# Fitting an antibody to a Paracoccus DUF6314 protein

A tryptophan on a β-strand, with acidic residues to either side, marks this site on the DUF6314 domain-containing protein from Paracoccus. The binder is an antibody Fv, with heavy (HC) and light (LC) chains each numbered sequentially. All structures and outcomes are computed, and none has been checked by experiment.

Target: MKGFDLSEFLGEWQVRRRISDAQTGLVTRFQGTAQISDNAFHETGMIQFQNQRLSSQRQYLLEWGDGVVEVRRPDGSPFITLEAQGIQRVVHHCGDDLYRGLFMFASNRRWAEIWTVQGPRKNYRSVSQYWR

Starting design: VH: DVQLQESGPSLVKPSQTLSLTCSVTGDSIRRYQWSWIRKFPGNRLEYMGYVRSSGSAVYNPSLKSRISITRDTSKNQYYLDLNSVTTEDTATYYCANLNRGYWGQGTLVTVSA VL: DIVLTQSPATLSVTPGNSVSLSCRASQSVQLFLHWYQQKSHESPRLLIKYTSTLESGIPSRFSGSGSGTDFTLSINSVETEDFGMYFCQQSFSTPFTFGGGTKLEIK

The two are predicted to dock like this:
């Protein structure tokens, strides 16, 4: 079988995200595009929250290793490492907040990330779907 | 400590292929992006291209018909081939890893009849 | 291709004074702008990565700022070892490109 190769995910993606906040019961929706390049993940689009539509963007730095990609926040601090696996779980600690992620790389045309975030002032779940 | 060292001819005749080797010690070329950059007389720098950690290469479109960047992971070396050179290709050629700030010492290649 | 325009082309300064070097991009490169120093007969040396992150081993008198299309390298209290060429470089979009450089020289 051919090995899984994260570089096959380079390029532009359509994005849809749903964020469910367990503390407030409110739902945020996002729709937009993302671009994965050799150096960055960059996402732009519109969020809808209650009766408002707002522009939104998010960005991560990418450093490609041997069979892995290291994902860093824009300030260069580490976030997560993704391996050459179709389904994988990651964990990130940010102060008292715990971020649990599940990445599913279904094909070079479809992937998803699911996050559960728990902390003193945070309790939400995020589902993001990427296609092209 | 990571070191990059260019090697190859210092003089190439027009229409020939310029071939350079970058030998890397202290880090694996299986990681990151490994680049070729050249500096023309007059201090103008041109990013020629790079090889990805996957082994695929990305080239400056201005050179795409003439350039090839390859690697040999068993020797921890990567290579530049530039075909059909002219005197306008006279430059100092650097191998580099810009993610990590590593540069070779540079090698002057003169293209002259 | 994203064009990086550096100004001024030459900057004469008395050691001890502070200077700012400009790099302007023809379109946004977001934070993917880096600064290099090159002295005579040496290879380029990375000073600042991602607009403002000081590379390890670089003196704190160097700093970077800006975003999008307008970027500045600042040198507080220039020292004699700081004279040479300074280049900006973008890694946002291929082909990656360099600015034309600023020569920092003694006044």
């Amino acid at each position: 079988m051919k090995g899984f190769d994260l570089s096959e995910f380079l390029g532009e993606w359509q994005v849809r995200r749903r964020i469910s906040d367990a503390q407030t019961g409110l739902v945020t929706r996002f729709q937009g595009t993302a671009q994965i390049s050799d150096n960055a993940f960059h996402e732009t689009g519109m969020i809808q929250f209650q009766n408002q539509r707002l522009s939104s963007q998010r960005q991560y730095l990418l450093e490609w290793g041997d069979g892995v990609v290291e994902v860093r926040r824009p300030d260069g601090s580490p976030f997560i490492t993704l391996e050459a696996q179709g389904i994988q779980r990651v964990v990130h600690h940010c102060g008292d907040d715990l971020y649990r992620g599940l990445f599913m790389f279904a094909s070079n045309r479809r992937w998803a990330e699911i996050w559960t975030v728990q902390g003193p002032r945070k309790n939400y779940r995020s589902v993001s779907q990427y296609w092209r | 400590d990571v070191q990059l060292q260019e090697s190859g001819p210092s003089l190439v005749k027009p229409s020939q292929t310029l071939s350079l080797t970058c030998s890397v010690t202290g880090d694996s070329i299986r990681r990151y992006q490994w680049s070729w950059i050249r500096k023309f007389p007059g201090n103008r720098l041109e990013y020629m291209g790079y090889v990805r950690s996957s082994g695929s290469a990305v080239y400056n479109p201005s050179l795409k018909s003439r350039i090839s960047i390859t690697r040999d992971t068993s020797k921890n070396q990567y290579y530049l081939d530039l075909n059909s050179v002219t005197t306008e290709d006279t430059a100092t050629y650097y191998c580099a890893n810009l993610n990590r700030g590593y540069w070779g010492q540079g090698t002057l290649v003169t293209v002259s009849a | 291709d994203i064009v990086l325009t550096q100004s001024p082309a030459t900057l004469s300064v008395t050691p001890g004074n502070s200077v700012s070097l400009s790099c302007r991009a023809s379109q946004s490169v977001q934070l993917f702008l880096h600064w290099y120093q090159q002295k005579s007969h040496e290879s380029p040396r990375l000073l600042i990565k991602y607009t403002s992150t000081l590379e390890s081993g670089i003196p704190s008198r160097f700093s970077g700022s800006g975003s999008g299309t307008d970027f500045t390298l600042s040198i507080n209290s220039v020292e004699t070892e700081d004279f040479g060429m300074y280049f900006c470089q973008q890694s946002f979009s291929t082909p990656f490109t360099f600015g034309g450089g600023t020569k920092l020289e003694i006044k």

At the start, the HC meets target Asp38 and the stretch from Glu63 through Trp64 to Asp66. The LC covers target Asn39, Ala40, His42, Leu61 and Pro74. Each mutant is made from, and compared with, the parent sequence, meaning the best design so far.

## 1. HC S53R and LC S91N

HC Ser53 rests against target Trp64 and hydrogen-bonds to the Gly65 backbone, while the LC Ser91 backbone bonds to target Asn39. The replacements are predicted to weaken binding severely and are dropped. No reliable complex emerges. Arginine may be too large for the serine's place, though either change could be responsible.

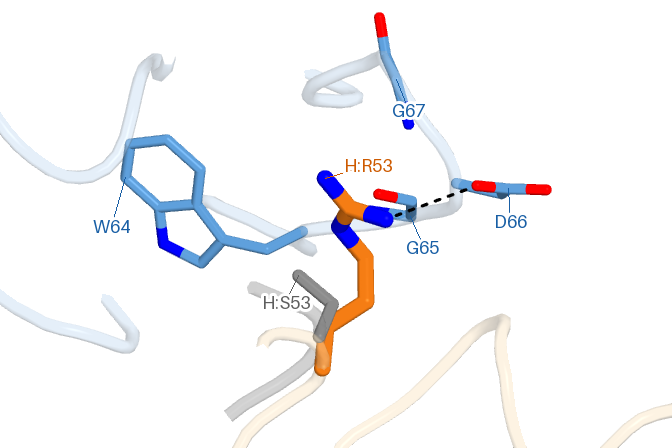
HC S53R near target Trp64 and Gly65, with the old side chain gray, the new one orange and target residues blue. Here and below, any dashes link polar atoms that lie close in one sampled model; the text goes by what most predictions agree on, which may be fewer bonds.

## 2. HC S53R and HC N99S

The same replacement of HC Ser53, beside target Trp64, now accompanies one at HC Asn99, which grazes target Asn39 and Glu63. This mutant scores far below the parent sequence. Its placement is again uncertain, which casts suspicion on the shared arginine without isolating it.

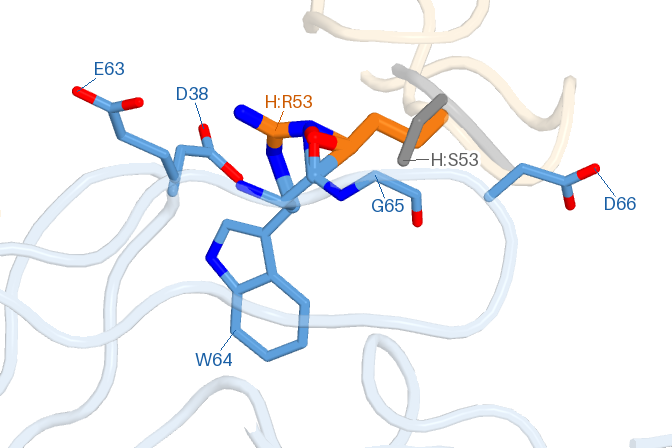
HC S53R with target Asp38 and Glu63 through Asp66.

## 3. HC L98I and LC Q30D

HC Leu98 has no lasting target contact, whereas LC Gln30 leans on and hydrogen-bonds to target His42. The modelled interaction is essentially unchanged, so the parent sequence stays. LC Asp30 bonds to target His42 and Gln59, HC Arg31 reaches target Asp66, and HC Asn99 bonds to target Asn39. These added contacts bring no evident benefit.

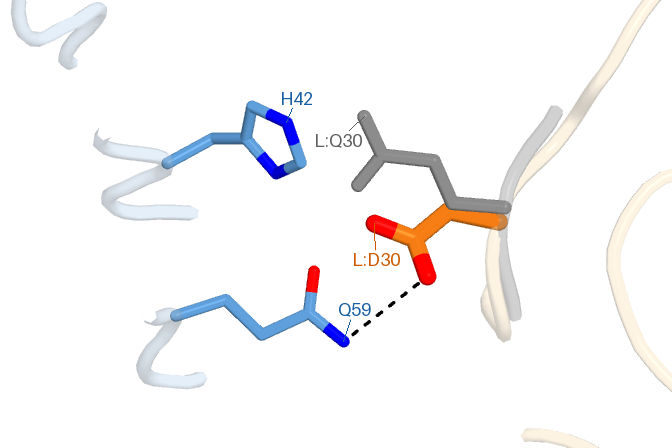
LC Q30D beside target His42 and Gln59.

## 4. HC S54N and HC L98T

HC Ser54 only brushes target Ser7, and HC Leu98 has no regular partner on the target. The pair is expected to help, and both replacements are carried forward. HC Asn54 hydrogen-bonds to target Ser7, and HC Asn99 gains a bond to target Asn39. The longer amide plausibly closes a gap, although HC Thr98, still without steady contact, may contribute by shaping its loop.

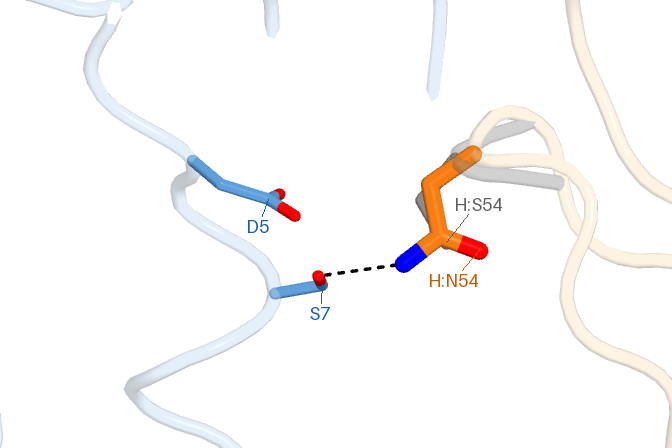
HC S54N beside target Asp5 and Ser7.

## 5. LC L31W and LC S91N

LC Leu31 lies against target Gln59 and Pro74, and LC Ser91 bonds through its backbone to target Asn39. The mutant scores about level with the parent sequence and is not kept. LC Trp31 adds contact with target Leu61 and a bond to the Pro74 backbone, while HC Arg31 gains a salt bridge to target Glu70. LC Asn91 preserves its backbone bond, and its tolerance here points further toward HC Arg53 as the problem in mutant 1.

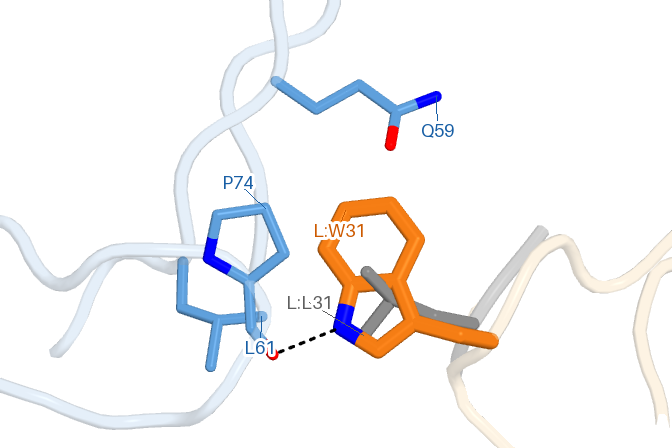
LC L31W with target Gln59, Leu61 and Pro74.

## 6. HC R31S and HC Y50R

HC Arg31 contacts target Gly65 and Asp66, and HC Tyr50 both touches and hydrogen-bonds to target Asp38. In silico, the mutant underperforms by a wide margin. The antibody sits differently, with HC Ser31 at target Gly76 and HC Arg50 in a salt bridge with target Asp38. A new charge pair apparently cannot make up for losing the original arrangement.

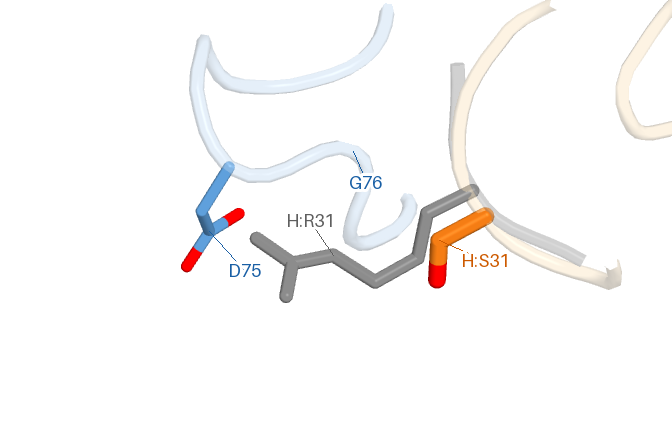
HC R31S near target Asp75 and Gly76, with the old binder overlaid on the new pose.

## 7. LC F32W and LC S91H

LC Phe32 spans target Asn39, Ala40 and Leu61, and the LC Ser91 backbone bonds to that same asparagine. The modelled interaction gets much weaker. LC Trp32 retains only target Leu61, while LC His91 keeps the backbone bond and presses on target Asn39. HC Asn99 loses its bond to that residue, and LC Gln30 its packing against target His42. The two larger side chains probably crowd this patch.

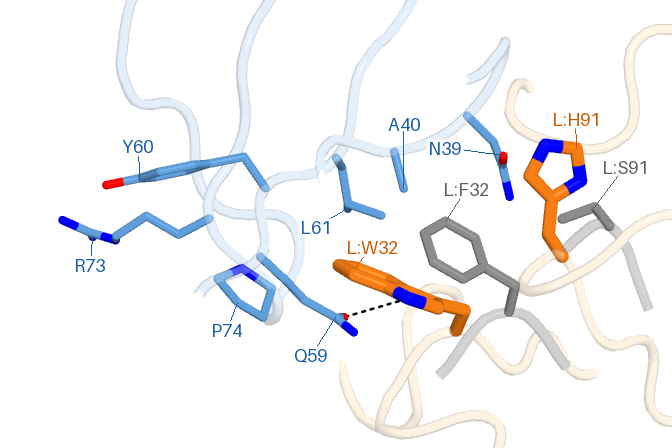
LC F32W and S91H around target Asn39, Ala40 and Leu61.

## 8. LC L31I and LC F92Y

LC Leu31 touches target Gln59 and Pro74, while LC Phe92 makes no consistent contact. This mutant outperforms the parent sequence in silico and takes its place. LC Ile31 keeps only target Pro74, and LC Tyr92 skims target Ser37 and His42. Such modest contacts do not explain the gain.

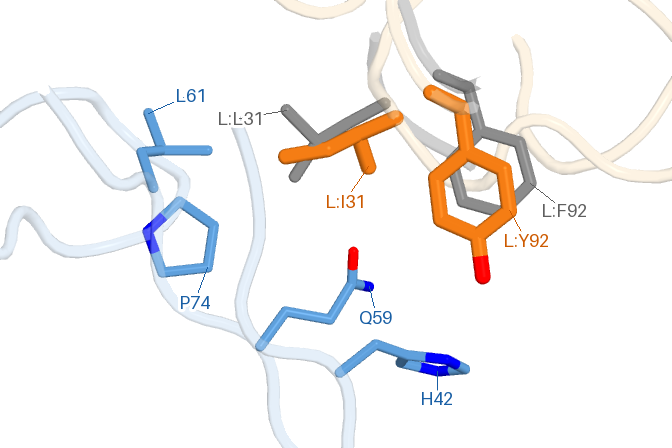
LC L31I and F92Y with target His42, Gln59, Leu61 and Pro74.

## 9. HC R52K and LC F96H

HC Arg52 lies against target Asp38 in a salt bridge, and LC Phe96 just reaches target Asn39. Together the replacements are expected to hurt badly. The antibody has no dependable placement. Lysine keeps the charge but may miss arginine's forked hydrogen-bonding geometry, or histidine may disturb the packing between the antibody chains.

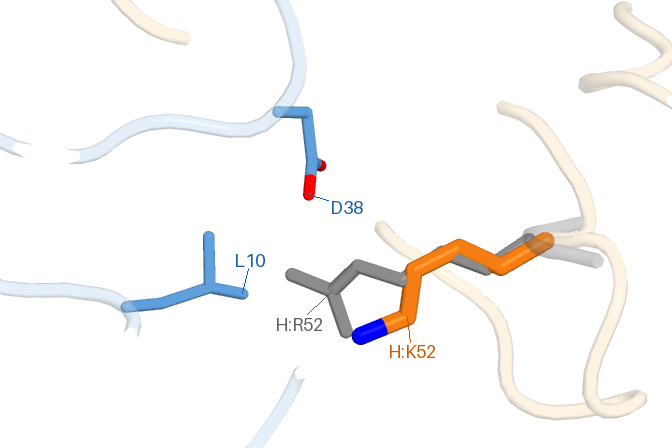
HC R52K near target Leu10 and Asp38, with the mutant overlaid on the earlier pose.

## 10. HC R30Y and LC I31L

HC Arg30 forms a salt bridge with target Asp66, and LC Ile31 rests on target Pro74. The result scores far below the parent sequence. HC Tyr30 still touches target Asp66 but cannot pair with its charge, and LC Leu31 makes only glancing contact. HC Arg31 loses target Gly65, HC Asn54 loses a bond to target Asp5, and HC Gln33 switches from target Asn39 to the Asp38 backbone. Since leucine serves in earlier parent sequences, the missing salt bridge is the likelier cause.

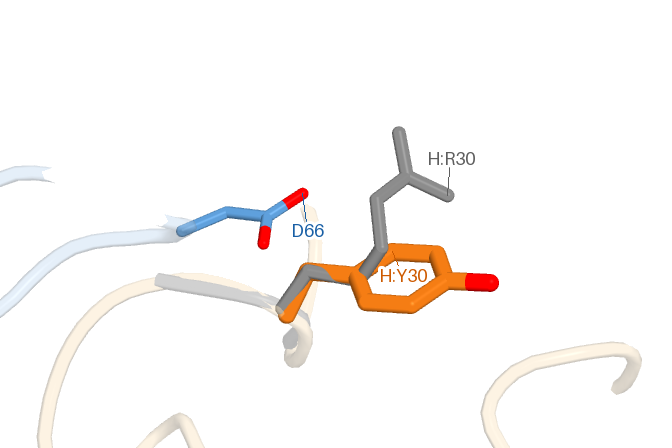
HC R30Y beside target Asp66.

## 11. HC Y32H and HC S53I

HC Tyr32 lies on target Glu63 and bonds backbone to backbone with Trp64, while HC Ser53 engages target Trp64 and Gly65. Predicted binding weakens sharply, and no trustworthy complex is found. Isoleucine adds bulk and removes a hydroxyl, consistent with a need for serine here, but the histidine may share the blame.

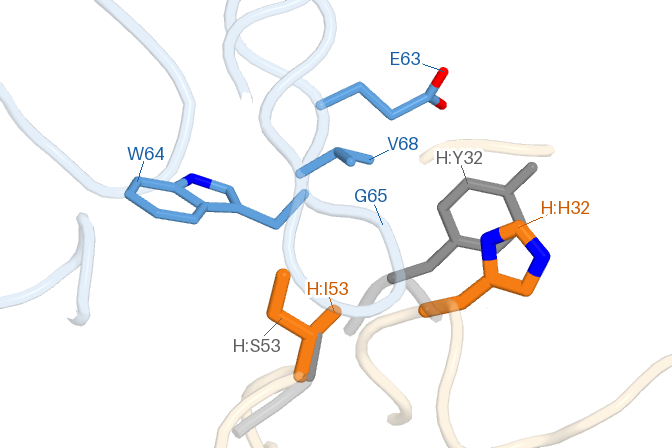
HC S53I and Y32H near target Glu63, Trp64 and Gly65, with the mutant overlaid on the earlier pose.

## 12. HC Q33M and LC Y92L

HC Gln33 hydrogen-bonds to target Asn39, and LC Tyr92 lightly touches target Ser37 and His42. The modelled interaction gets stronger, and both replacements join the parent sequence. HC Met33 settles against target Asp38, while LC Leu92 grazes target Ser37 and Ala40. Flexible nonpolar packing may be worth more than the lost bond, although the two effects cannot be separated.

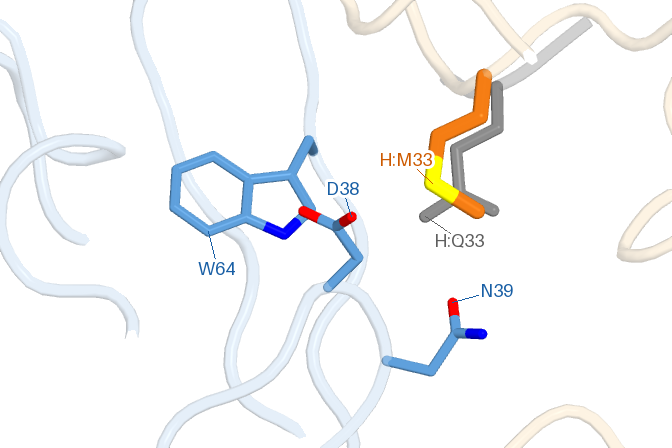
HC Q33M with target Asp38, Asn39 and Trp64.

## 13. HC M33Y and HC N99H

HC Met33 contacts target Asp38, and HC Asn99 bonds to target Asn39. This combination is predicted to weaken binding. HC Tyr33 touches and bonds to target Asn39, while HC His99 does likewise with target Glu63. The rings find new partners, but perhaps fit less well than the side chains they replace.

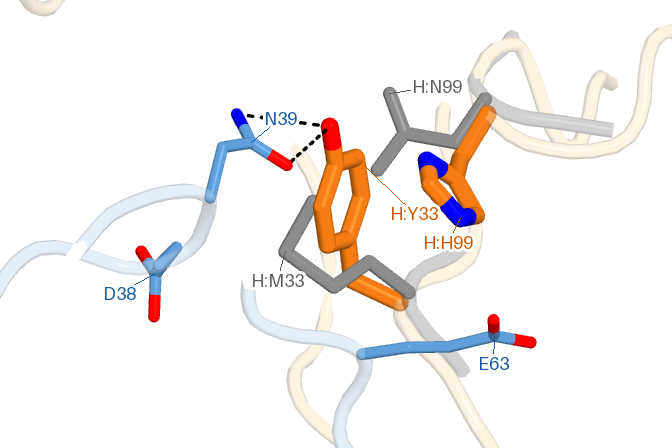
HC M33Y and N99H with target Asp38, Asn39 and Glu63.

## 14. HC R30K and HC R52S

HC Arg30 and Arg52 form salt bridges with target Asp66 and Asp38, respectively. Replacing both is expected to hurt greatly, and the antibody cannot be placed with confidence. Serine's inability to pair with the aspartate's charge is a likely reason, though lysine may also be a poor substitute.

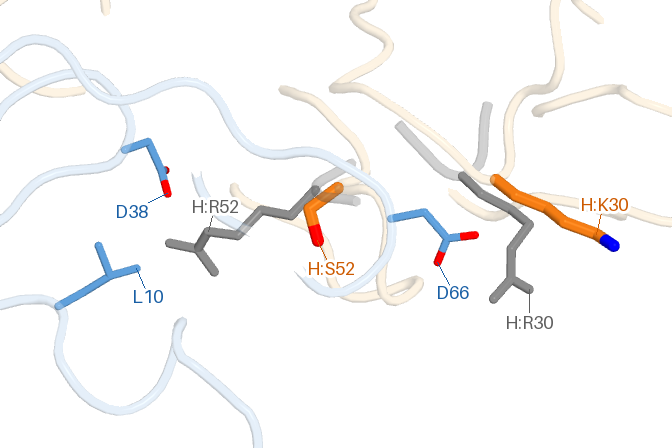
HC R52S and R30K near target Asp38 and Asp66, with the mutant overlaid on the earlier pose.

## 15. HC R31W and HC N99H

HC Arg31 sits against target Gly65, and HC Asn99 bonds to target Asn39. The mutant underperforms heavily in silico. HC Trp31 spreads over target Trp64, Gly65, Val68 and Glu70, HC His99 again turns to target Glu63, and HC Asn54 loses its bond to target Asp5. The drop exceeds that of mutant 13, which shares HC N99H, suggesting that the tryptophan costs more than its broad contact returns.

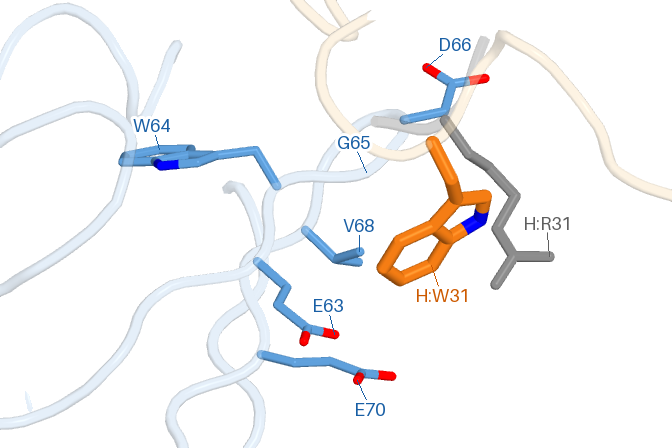
HC R31W with target Trp64, Gly65, Val68 and Glu70.

## 16. HC N54H and HC N99T

HC Asn54 hydrogen-bonds to target Asp5 and Ser7, and HC Asn99 to target Asn39. The mutant scores below the parent sequence and is set aside. HC His54 holds only target Ser7, and HC Thr99 scarcely reaches target Asn39 and Glu63. The lost amide hydrogen bonds probably account for the decline.

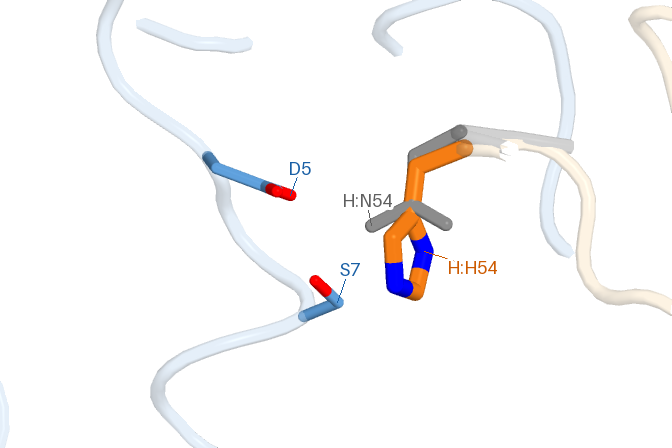
HC N54H beside target Asp5 and Ser7.

## The final design and what the target wants

The best design is mutant 12, which carries HC Q33M, S54N and L98T with LC L31I and F92L. It scores far above the start, and its interface is predicted with confidence.

Final design: VH: DVQLQESGPSLVKPSQTLSLTCSVTGDSIRRYMWSWIRKFPGNRLEYMGYVRSNGSAVYNPSLKSRISITRDTSKNQYYLDLNSVTTEDTATYYCANTNRGYWGQGTLVTVSA VL: DIVLTQSPATLSVTPGNSVSLSCRASQSVQIFLHWYQQKSHESPRLLIKYTSTLESGIPSRFSGSGSGTDFTLSINSVETEDFGMYFCQQSLSTPFTFGGGTKLEIK

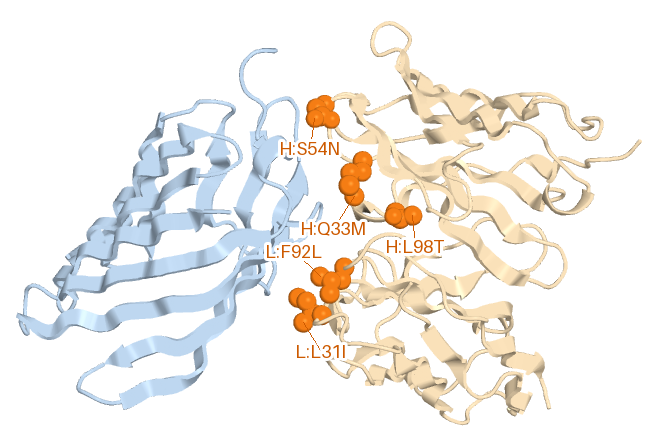
The final complex, with the target pale blue, the binder pale orange and side chains that differ from the start as orange spheres.

The predictions favor arginines facing the target's acids: HC Arg30 at Asp66, HC Arg52 at Asp38 and the unvaried HC Arg100 at Glu63. HC Tyr50 and Met33 complete the packing around target Asp38, while HC Tyr32 and the small Ser53 fit along target Trp64. Asparagines suit HC 54, facing target Asp5 and Ser7, and HC 99, facing target Asn39. LC Phe32 and Tyr50 give target Leu61 aromatic cover, and LC Ile31 meets target Pro74. A polar residue at LC 30 serves target His42.

The predictions disfavor bulk at HC 53, larger side chains at LC 32 and 91 together, and giving up the HC interface arginines or asparagines. Because the replacements come in pairs, each single-position preference remains an inference. Extra contact from a large ring is no dependable route to stronger predicted binding.